The most distinctive residue of this site is a serine near the start of a helix, which offers both its hydroxyl and its backbone for hydrogen bonding beside a hydrophobic patch. It belongs to the target, a DUF559 domain-containing protein from a Hyphomonadaceae bacterium.

Target sequence: MRNAKTQKFARSLRNSPTKAETILWKILRNLNIEKVKFRRQHPIPPYITDFAALEIKLIIEVDGATHSTEAELMYDQARTNFLVEKGFEIIRVWNDDIYKNLSGVLEYLASRISELKQTNKQTH

The starting design is a 63-residue minibinder: MKVIIKFIKFFKNDEELVEFLDKFLEIQEENGNSEESYAELMKSFHFSPEEQKFIIELFLKDD

Structure prediction before any mutation:
């Protein structure tokens, strides 16, 4: 008999936002850094992004240790190239960093958001 | 920006910070986003009245 409880738990984690992703969303939503609004699970077809601040063209991705195959790396690079060509900057944050260095993640994100807000005023 | 830094400094380390947020989110999902829902959480972390008010304003007044 297969271990249905273990497989169901694993599937639930894959098919829903991770706890780390949810923690970061609550922070981005509630802290209103520089009045920049983030959207969760925002489509930029053909891709879907974790968090997007369209006003400053910033994408924040919460990344797990799941990109190990050559095909997955090529897909990720193509996605990155597409989003950068659309004018977006992409910041990737590891799940482990959210759990082990959340203060550092928040300081970095706040700094980059502020910098991009200032630069965006001058470029368009 | 300094709001985030001030909030982070309420905690001894990142483990305590993550523990608080994890419990905060769990309570929010189960009990809703009212100040009363978080009373025991605030007590367990021994926040001062000023710190409790800061946290409430940070996470609840945005709605």
């Amino acid at each position: 008999m297969r271990n249905a409880k273990t497989q169901k738990f694993a599937r639930s984690l894959r098919n829903s936002p991770t706890k780390a992703e949810t923690i970061l969303w609550k922070i981005l939503r509630n802290l209103n850094i520089e009045k920049v609004k983030f959207r969760r699970q925002h489509p930029i077809p053909p891709y879907i992004t974790d968090f997007a601040a369209l006003e400053i063209k910033l994408i924040i991705e919460v990344d797990g240790a799941t990109h190990s195959t050559e095909a997955e790396l090529m897909y990720d690079q193509a996605r990155t190239n597409f989003l950068v060509e659309k004018g977006f900057e992409i910041i990737r944050v590891w799940n482990d960093d959210i759990y082990k260095n959340l203060s550092g993640v928040l300081e970095y994100l706040a700094s980059r958001i502020s910098e991009l807000k200032q630069t965006n005023k001058q470029t368009h | 920006m300094k709001v985030i830094i001030k909030f982070i400094k309420f905690f001894k380390n990142d483990e305590e910070l993550v523990e608080f947020l994890d419990k905060f989110l769990e309570i929010q999902e189960e009990n809703g986003n009212s100040e009363e829902s978080y009373a025991e959480l605030m007590k367990s972390f021994h926040f001062s009245p000023e710190e409790q008010k800061f946290i409430i304003e940070l996470f609840l007044k945005d709605d």

The binder meets the target mainly through helix 2, with helices 1 and 4 also contributing. Each round makes substitutions in the best design so far, called the parent sequence. Every structure here, like every gain, loss or tie, is a computational estimate rather than a measurement.

## Round 1: Leu17 to Met, Asp63 to Gln

Binder Leu17, in helix 2, rests on target Leu102, while the terminal Asp63 only grazes target Arg29. The variant is a better predicted binder and becomes the parent sequence. Met17 keeps the Leu102 contact and adds target Ser103, and binder Asp14 gains a hydrogen bond to the Leu102 backbone. Gln63 stays peripheral. Methionine's longer, flexible chain may fit better, though the two substitutions are not separated.

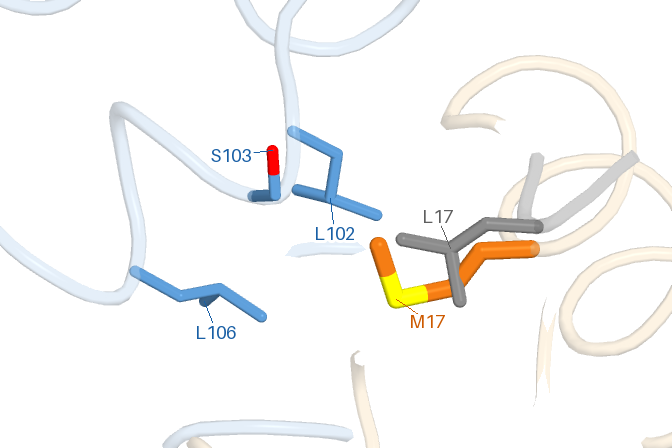
Leu17 to Met, with the old side chain in gray, the new one in orange, and target Leu102, Ser103 and Leu106 in blue. Here and below, any dashes link polar atoms that lie close in one sampled model; some don't hold up in repeat predictions, and the text doesn't count them.

## Round 2: Asp14 to Tyr

Asp14, in helix 2, lies against target Asn101 and hydrogen bonds to the Ser103 side chain and the backbone of Leu102 and Ser103. With tyrosine, the design underperforms badly in silico and is dropped. No reliable binding mode emerges. Aspartate is well suited to capping exposed backbone at the start of a helix, and a bulky ring probably cannot reproduce that geometry.

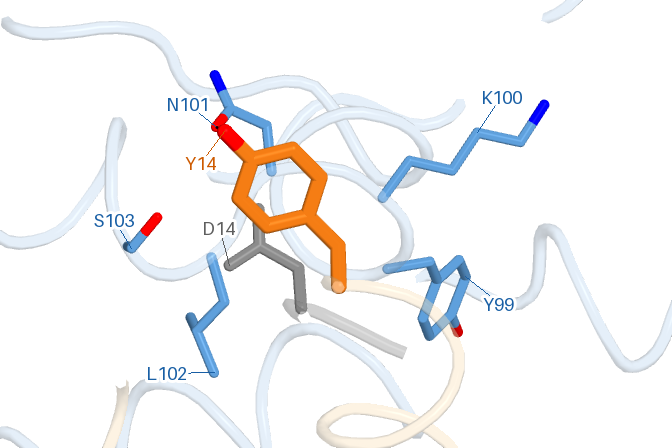
Asp14 to Tyr, beside target residues Tyr99 through Ser103.

## Round 3: Leu25 to Ile

Further along helix 2, Leu25 sits against target Thr22, Ile23 and Lys26. Isoleucine outperforms it in silico and is carried forward. It touches the same residues, so the contacts do not explain the gain. Branching closer to the backbone may simply match this surface better.

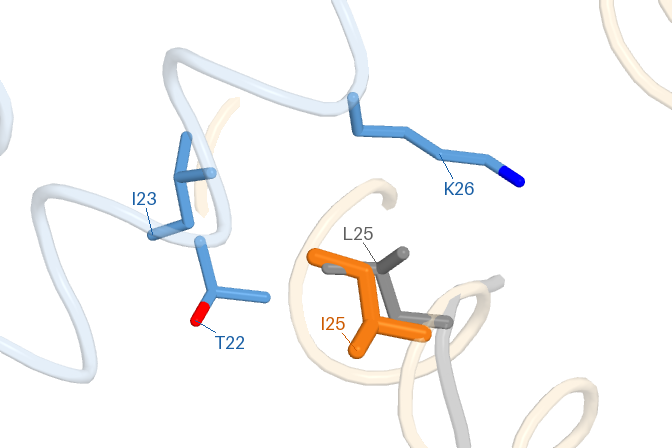
Leu25 to Ile, with target Thr22, Ile23 and Lys26.

## Round 4: Asp14 to Thr, Val18 to Phe

Asp14 makes the hydrogen bonds around target Ser103, and Val18, a turn away, contacts target Tyr99 and Leu102. This is a far poorer predicted binder, so the parent sequence stands. The variant cannot be placed on the target with confidence. Threonine's branch could disturb the hydrogen bonds, phenylalanine could crowd Tyr99, or both.

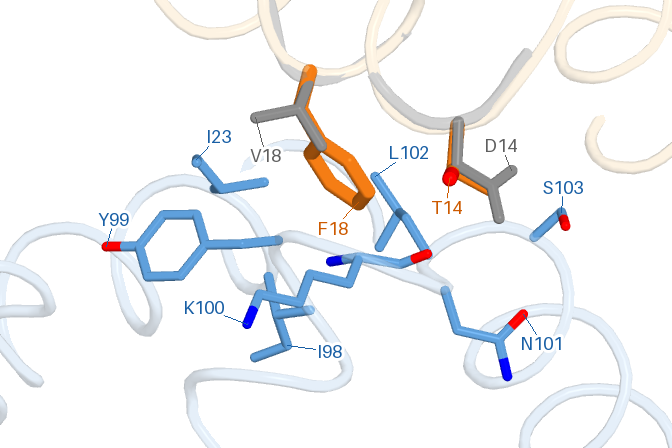
Asp14 to Thr and Val18 to Phe, overlaid on the parent's pose, with target Ile23 and Ile98 through Ser103.

## Round 5: Asp14 to Leu, Met17 to Arg

Both original residues contact target Leu102 and Ser103. In silico, the pair underperforms by a wide margin and is discarded. Its position on the target is uncertain. Leucine has no side-chain hydrogen bonds to offer, and arginine brings a charge up against Leu102, so either could be responsible.

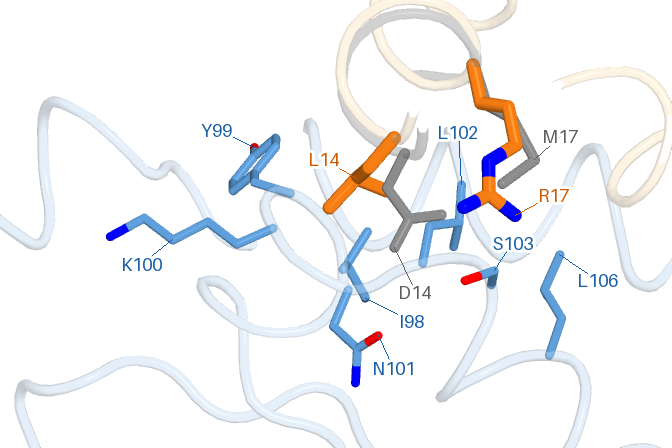
Asp14 to Leu and Met17 to Arg, overlaid on the parent's pose, with target Ile98 through Ser103 and Leu106.

## Round 6: Leu21 to Trp, Leu58 to Ser

Leu21, in helix 2, covers target Ile23 and Ile27, while Leu58, in helix 4, meets target Leu31. The variant performs about the same in silico and is not kept. Trp21 retains both isoleucines and adds target Lys26, whereas Ser58 only brushes target Asn30 and Asn32. Binder Phe59 trades Lys26 for Leu31, and helix 1 picks up target Glu107 and Ala110. Gains and losses may cancel, or both positions may be tolerant.

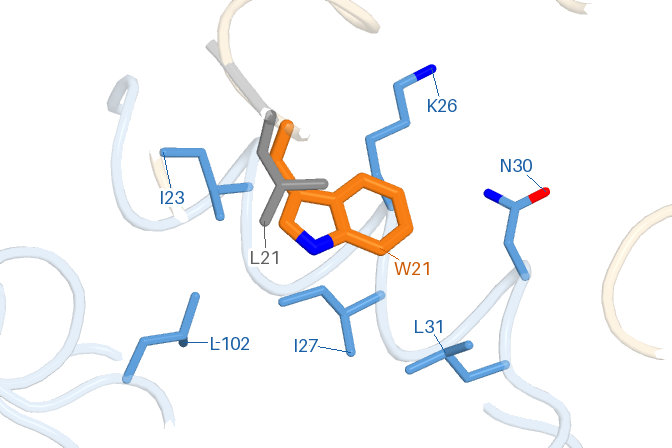
Leu21 to Trp, with target residues including Ile23, Lys26 and Ile27.

## Round 7: Val3 to Ala, Phe59 to Met

Val3, in helix 1, makes slight contact with target Leu31, and Phe59, in helix 4, lies across target Lys26 and Asn30. The result is a poorer predicted binder, and neither substitution stays. Ala3 has no consistent contact, and Met59 just skims Asn30. Losing the broad aromatic face is the likelier cause, since Val3 hardly engages the target.

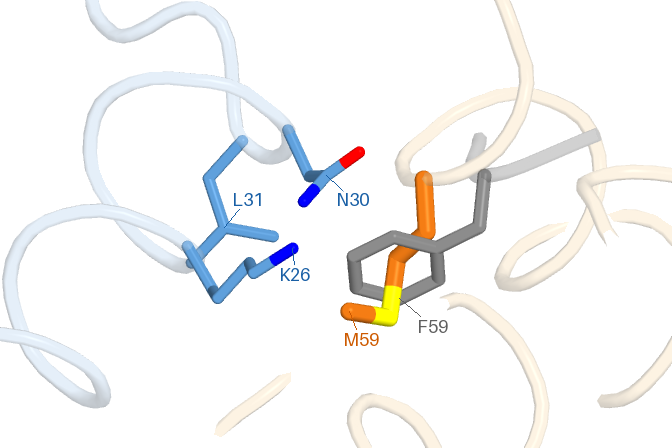
Phe59 to Met, near target Lys26, Asn30 and Leu31.

## Round 8: Met1 to Ile, Val18 to Gly

The binder's N-terminal Met1 contacts target Ala110 and Ser111, and Val18 sits against target Tyr99 and Leu102. The variant underperforms heavily in silico and is set aside. There is no dependable complex to inspect. Glycine is a natural suspect because it removes a hydrophobic side chain and destabilizes helices, but Ile1 may contribute.

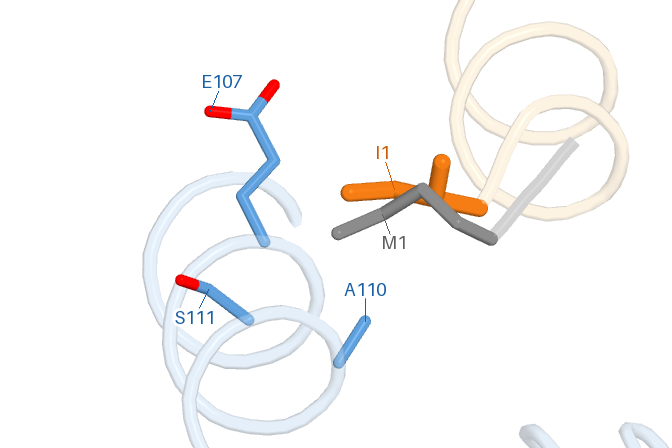
Met1 to Ile, with target Glu107, Ala110 and Ser111.

## Round 9: Leu21 to Gln, Leu58 to Trp

Leu21 touches target Ile23 and Ile27, and Leu58 touches target Leu31. Replacing them gives a much poorer predicted binder, leaving the parent sequence unchanged. The binding mode is unresolved. Burying a polar amide against the isoleucines is probably costly, which would fit the tolerance of largely nonpolar tryptophan there in round 6. Crowding by Trp58 is also possible.

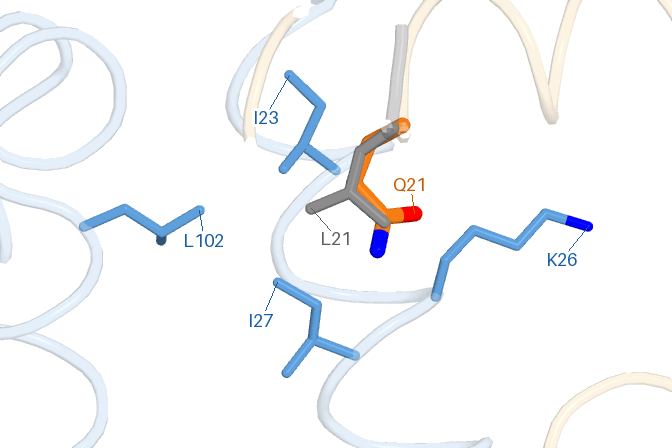
Leu21 to Gln, with target Ile23, Lys26, Ile27 and Leu102.

## Round 10: Lys53 to Glu, Ile55 to Leu

Neither of these helix 4 residues is in regular contact with the target. Predicted binding is essentially unchanged, and the parent sequence stays. The new side chains also remain off the interface, which probably explains the tie, although binder Phe7 gains a contact with target Leu31.

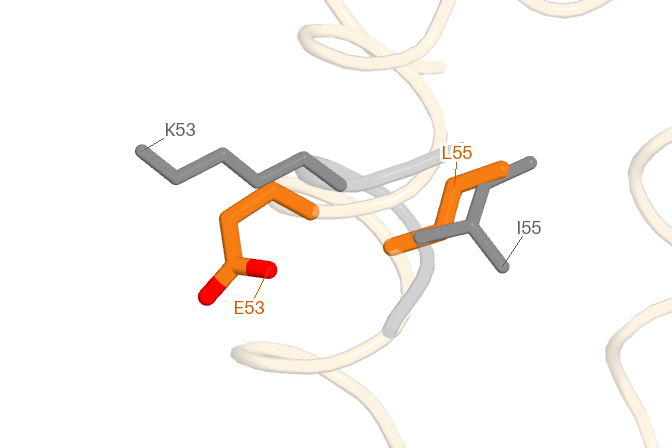
Lys53 to Glu and Ile55 to Leu, with no target residue near enough to draw.

## Round 11: Asp14 to Tyr

This substitution returns in a parent sequence carrying Ile25, where Asp14 still hydrogen bonds to target Leu102 and Ser103. Again it makes a far poorer predicted binder and is rejected. As before, no convincing placement is found, suggesting that Ile25 cannot compensate for a ring at position 14.

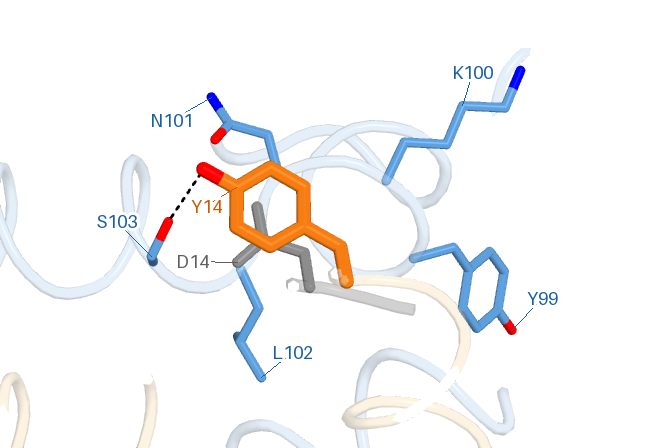
Asp14 to Tyr, with target Tyr99 through Ser103.

## Round 12: Ile4 to Thr, Met17 to Leu

Ile4, in helix 1, nestles against target Leu31 and Ile33, and Met17 against target Leu102 and Ser103. The variant underperforms in silico and is not adopted. Its contacts are too uncertain to read. Threonine would put a hydroxyl on a hydrophobic patch, while Leu17 undoes part of round 1, so both may carry a cost.

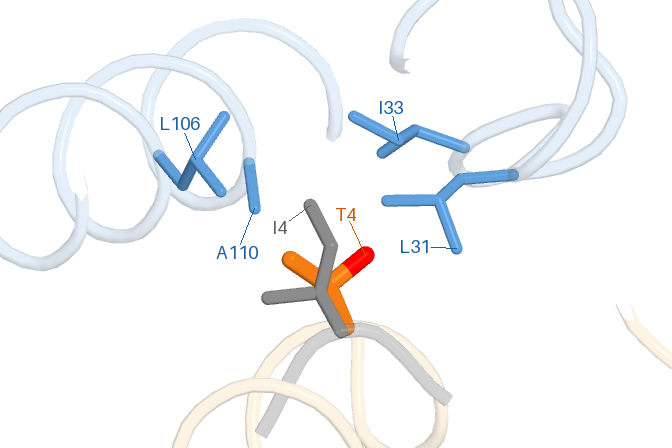
Ile4 to Thr, with target Leu31, Ile33, Leu106 and Ala110.

## Round 13: Met17 to Leu, Leu58 to Thr

Met17 spans target Leu102 and Ser103, and Leu58 rests on target Leu31. This variant roughly ties in silico, so the parent sequence is retained. Leu17 keeps only Leu102, and Thr58 still reaches Leu31. Leucine being acceptable here points toward Thr4 as the problem in round 12, unless Thr58 is masking a loss.

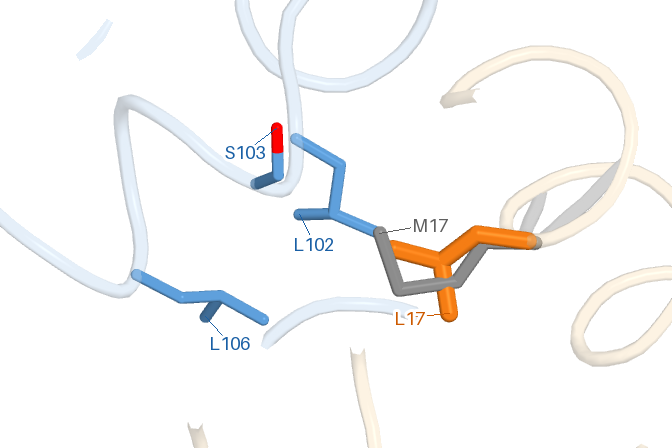
Met17 to Leu, beside target Leu102, Ser103 and Leu106.

## Round 14: Asp14 to Ser, Leu58 to Thr

Asp14 hydrogen bonds to target Leu102 and Ser103, while Leu58 contacts target Leu31. The combination outperforms by a large margin in silico and becomes the parent sequence.

Ser14 loses some packing against Ser103 but preserves the hydrogen bonds, consistent with serine also being a good helix-capping residue. Thr58 only grazes target Asn30 and Leu31, while binder Phe7, Phe54 and Phe59 all gain contact with Leu31. A smaller residue at 58 may let these rings close in. However, Thr58 brings no such rearrangement in round 13, so neither substitution earns sole credit.

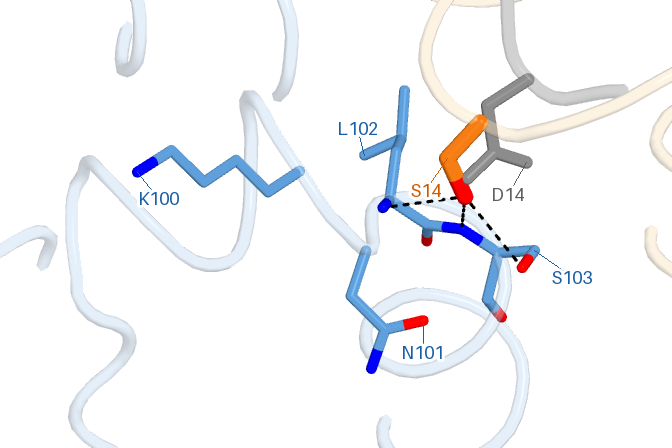
Asp14 to Ser, with target Lys100, Asn101, Leu102 and Ser103.

## Round 15: Ser14 to Asp, Asp22 to Glu

Ser14 holds the hydrogen bonds to target Leu102 and Ser103, and Asp22, in helix 2, forms a salt bridge with target Lys19. A better predicted binder results, and both substitutions go forward. Asp14 keeps the hydrogen bonds and regains packing against Ser103, while Glu22 pairs with target Arg14 instead of Lys19. Glutamate's extra reach may allow a more favorable salt bridge, though its effect is not isolated.

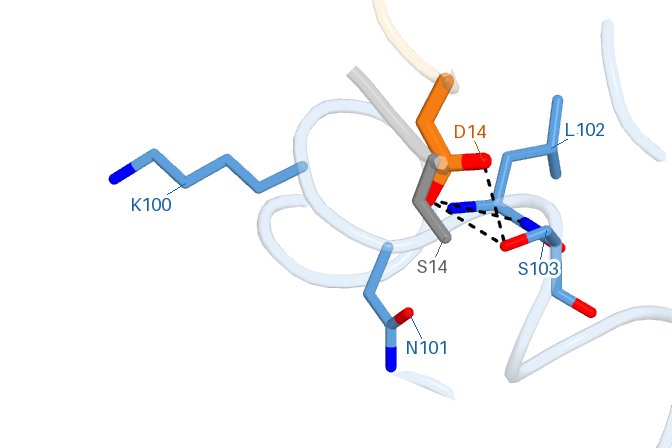
Ser14 to Asp, with target Lys100 through Ser103.

## Round 16: Ile4 to Val, Asn13 to Ser

Ile4 now touches target Leu31, Ile33, Leu106 and Ala110, whereas the loop residue Asn13 has no lasting target contact. The variant is a comparable predicted binder and is not carried forward. Val4 loses Leu31, but binder Val3 meets Ile33 and the Met1 backbone hydrogen bonds to target Glu34. These adjustments may offset the smaller side chain.

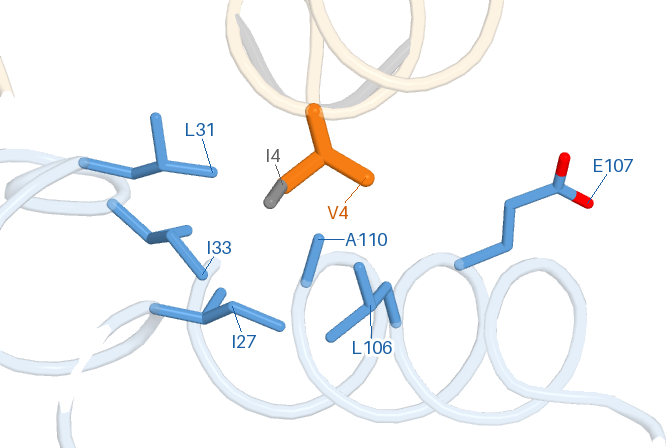
Ile4 to Val, with target residues including Leu31, Ile33, Leu106 and Ala110.

## Round 17: Ile55 to Leu, Asp62 to Asn

Ile55 is off the interface, and Asp62, in the binder's tail, lightly touches target Arg29. The variant underperforms in silico, so the parent sequence holds. Leu55 stays out of contact, yet Asn62 hydrogen bonds through its backbone to Arg29 and also bonds to the backbone of target Asn30. Further contacts appear elsewhere. None of this explains the loss, and it shows that added contacts need not improve a prediction.

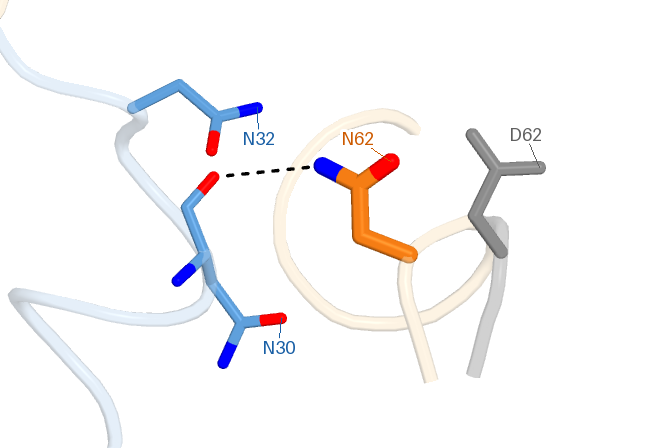
Asp62 to Asn, near target Asn30 and Asn32.

## Round 18: Ile4 to Val

Here Ile4, which contacts target Leu31, Ile33, Leu106 and Ala110, is changed alone. The two designs are about level in silico, and isoleucine stays. Val4 again gives up Leu31 while the binder's Met1 backbone bonds to target Glu34. A slightly smaller hydrophobic residue appears sufficient here.

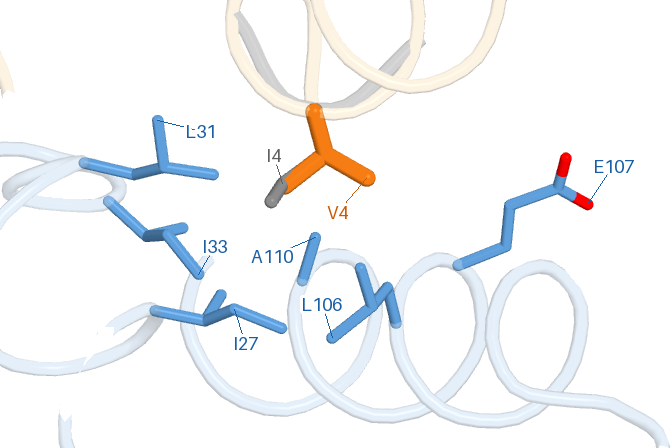
Ile4 to Val, with target Ile27, Leu31, Ile33, Leu106, Glu107 and Ala110.

## The best design and what the target favors

The best design overall comes from round 15: MKVIIKFIKFFKNDEEMVEFLEKFIEIQEENGNSEESYAELMKSFHFSPEEQKFIIETFLKDQ

It is a far better predicted binder than the starting design, with a confidently modelled interface. Its net substitutions are Leu17 to Met, Asp22 to Glu, Leu25 to Ile, Leu58 to Thr and Asp63 to Gln.

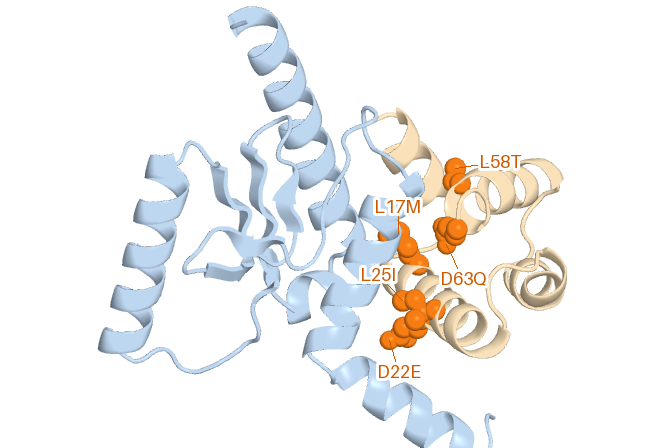
The whole final complex, with the target in pale blue, the binder in pale orange and side chains that differ from the start as orange spheres.

The predictions favor a short hydrogen-bonding residue, Asp or Ser, at binder position 14, facing target Leu102 and Ser103. Beyond it, they favor a hydrophobic stripe along helix 2: Met17 (or perhaps Leu) and Val18 at target Leu102, Leu21 (or perhaps Trp) on target Ile23 and Ile27, and Ile rather than Leu at 25. An acidic residue at 22 meets the target's basic side chains, with Glu reaching Arg14 in the best design.

Around target Leu31 and Ile33, the favored arrangement has Ile or Val at binder position 4 and phenylalanines at 7, 54 and 59, with room for a small residue such as Thr at 58.

The clearest thing to avoid is Tyr at 14. The predictions also caution against Leu or Thr at 14, Arg at 17, Phe or Gly at 18, polar residues at 4 and 21, Trp at 58 and losing the ring at 59, although each of these is seen only alongside a second substitution.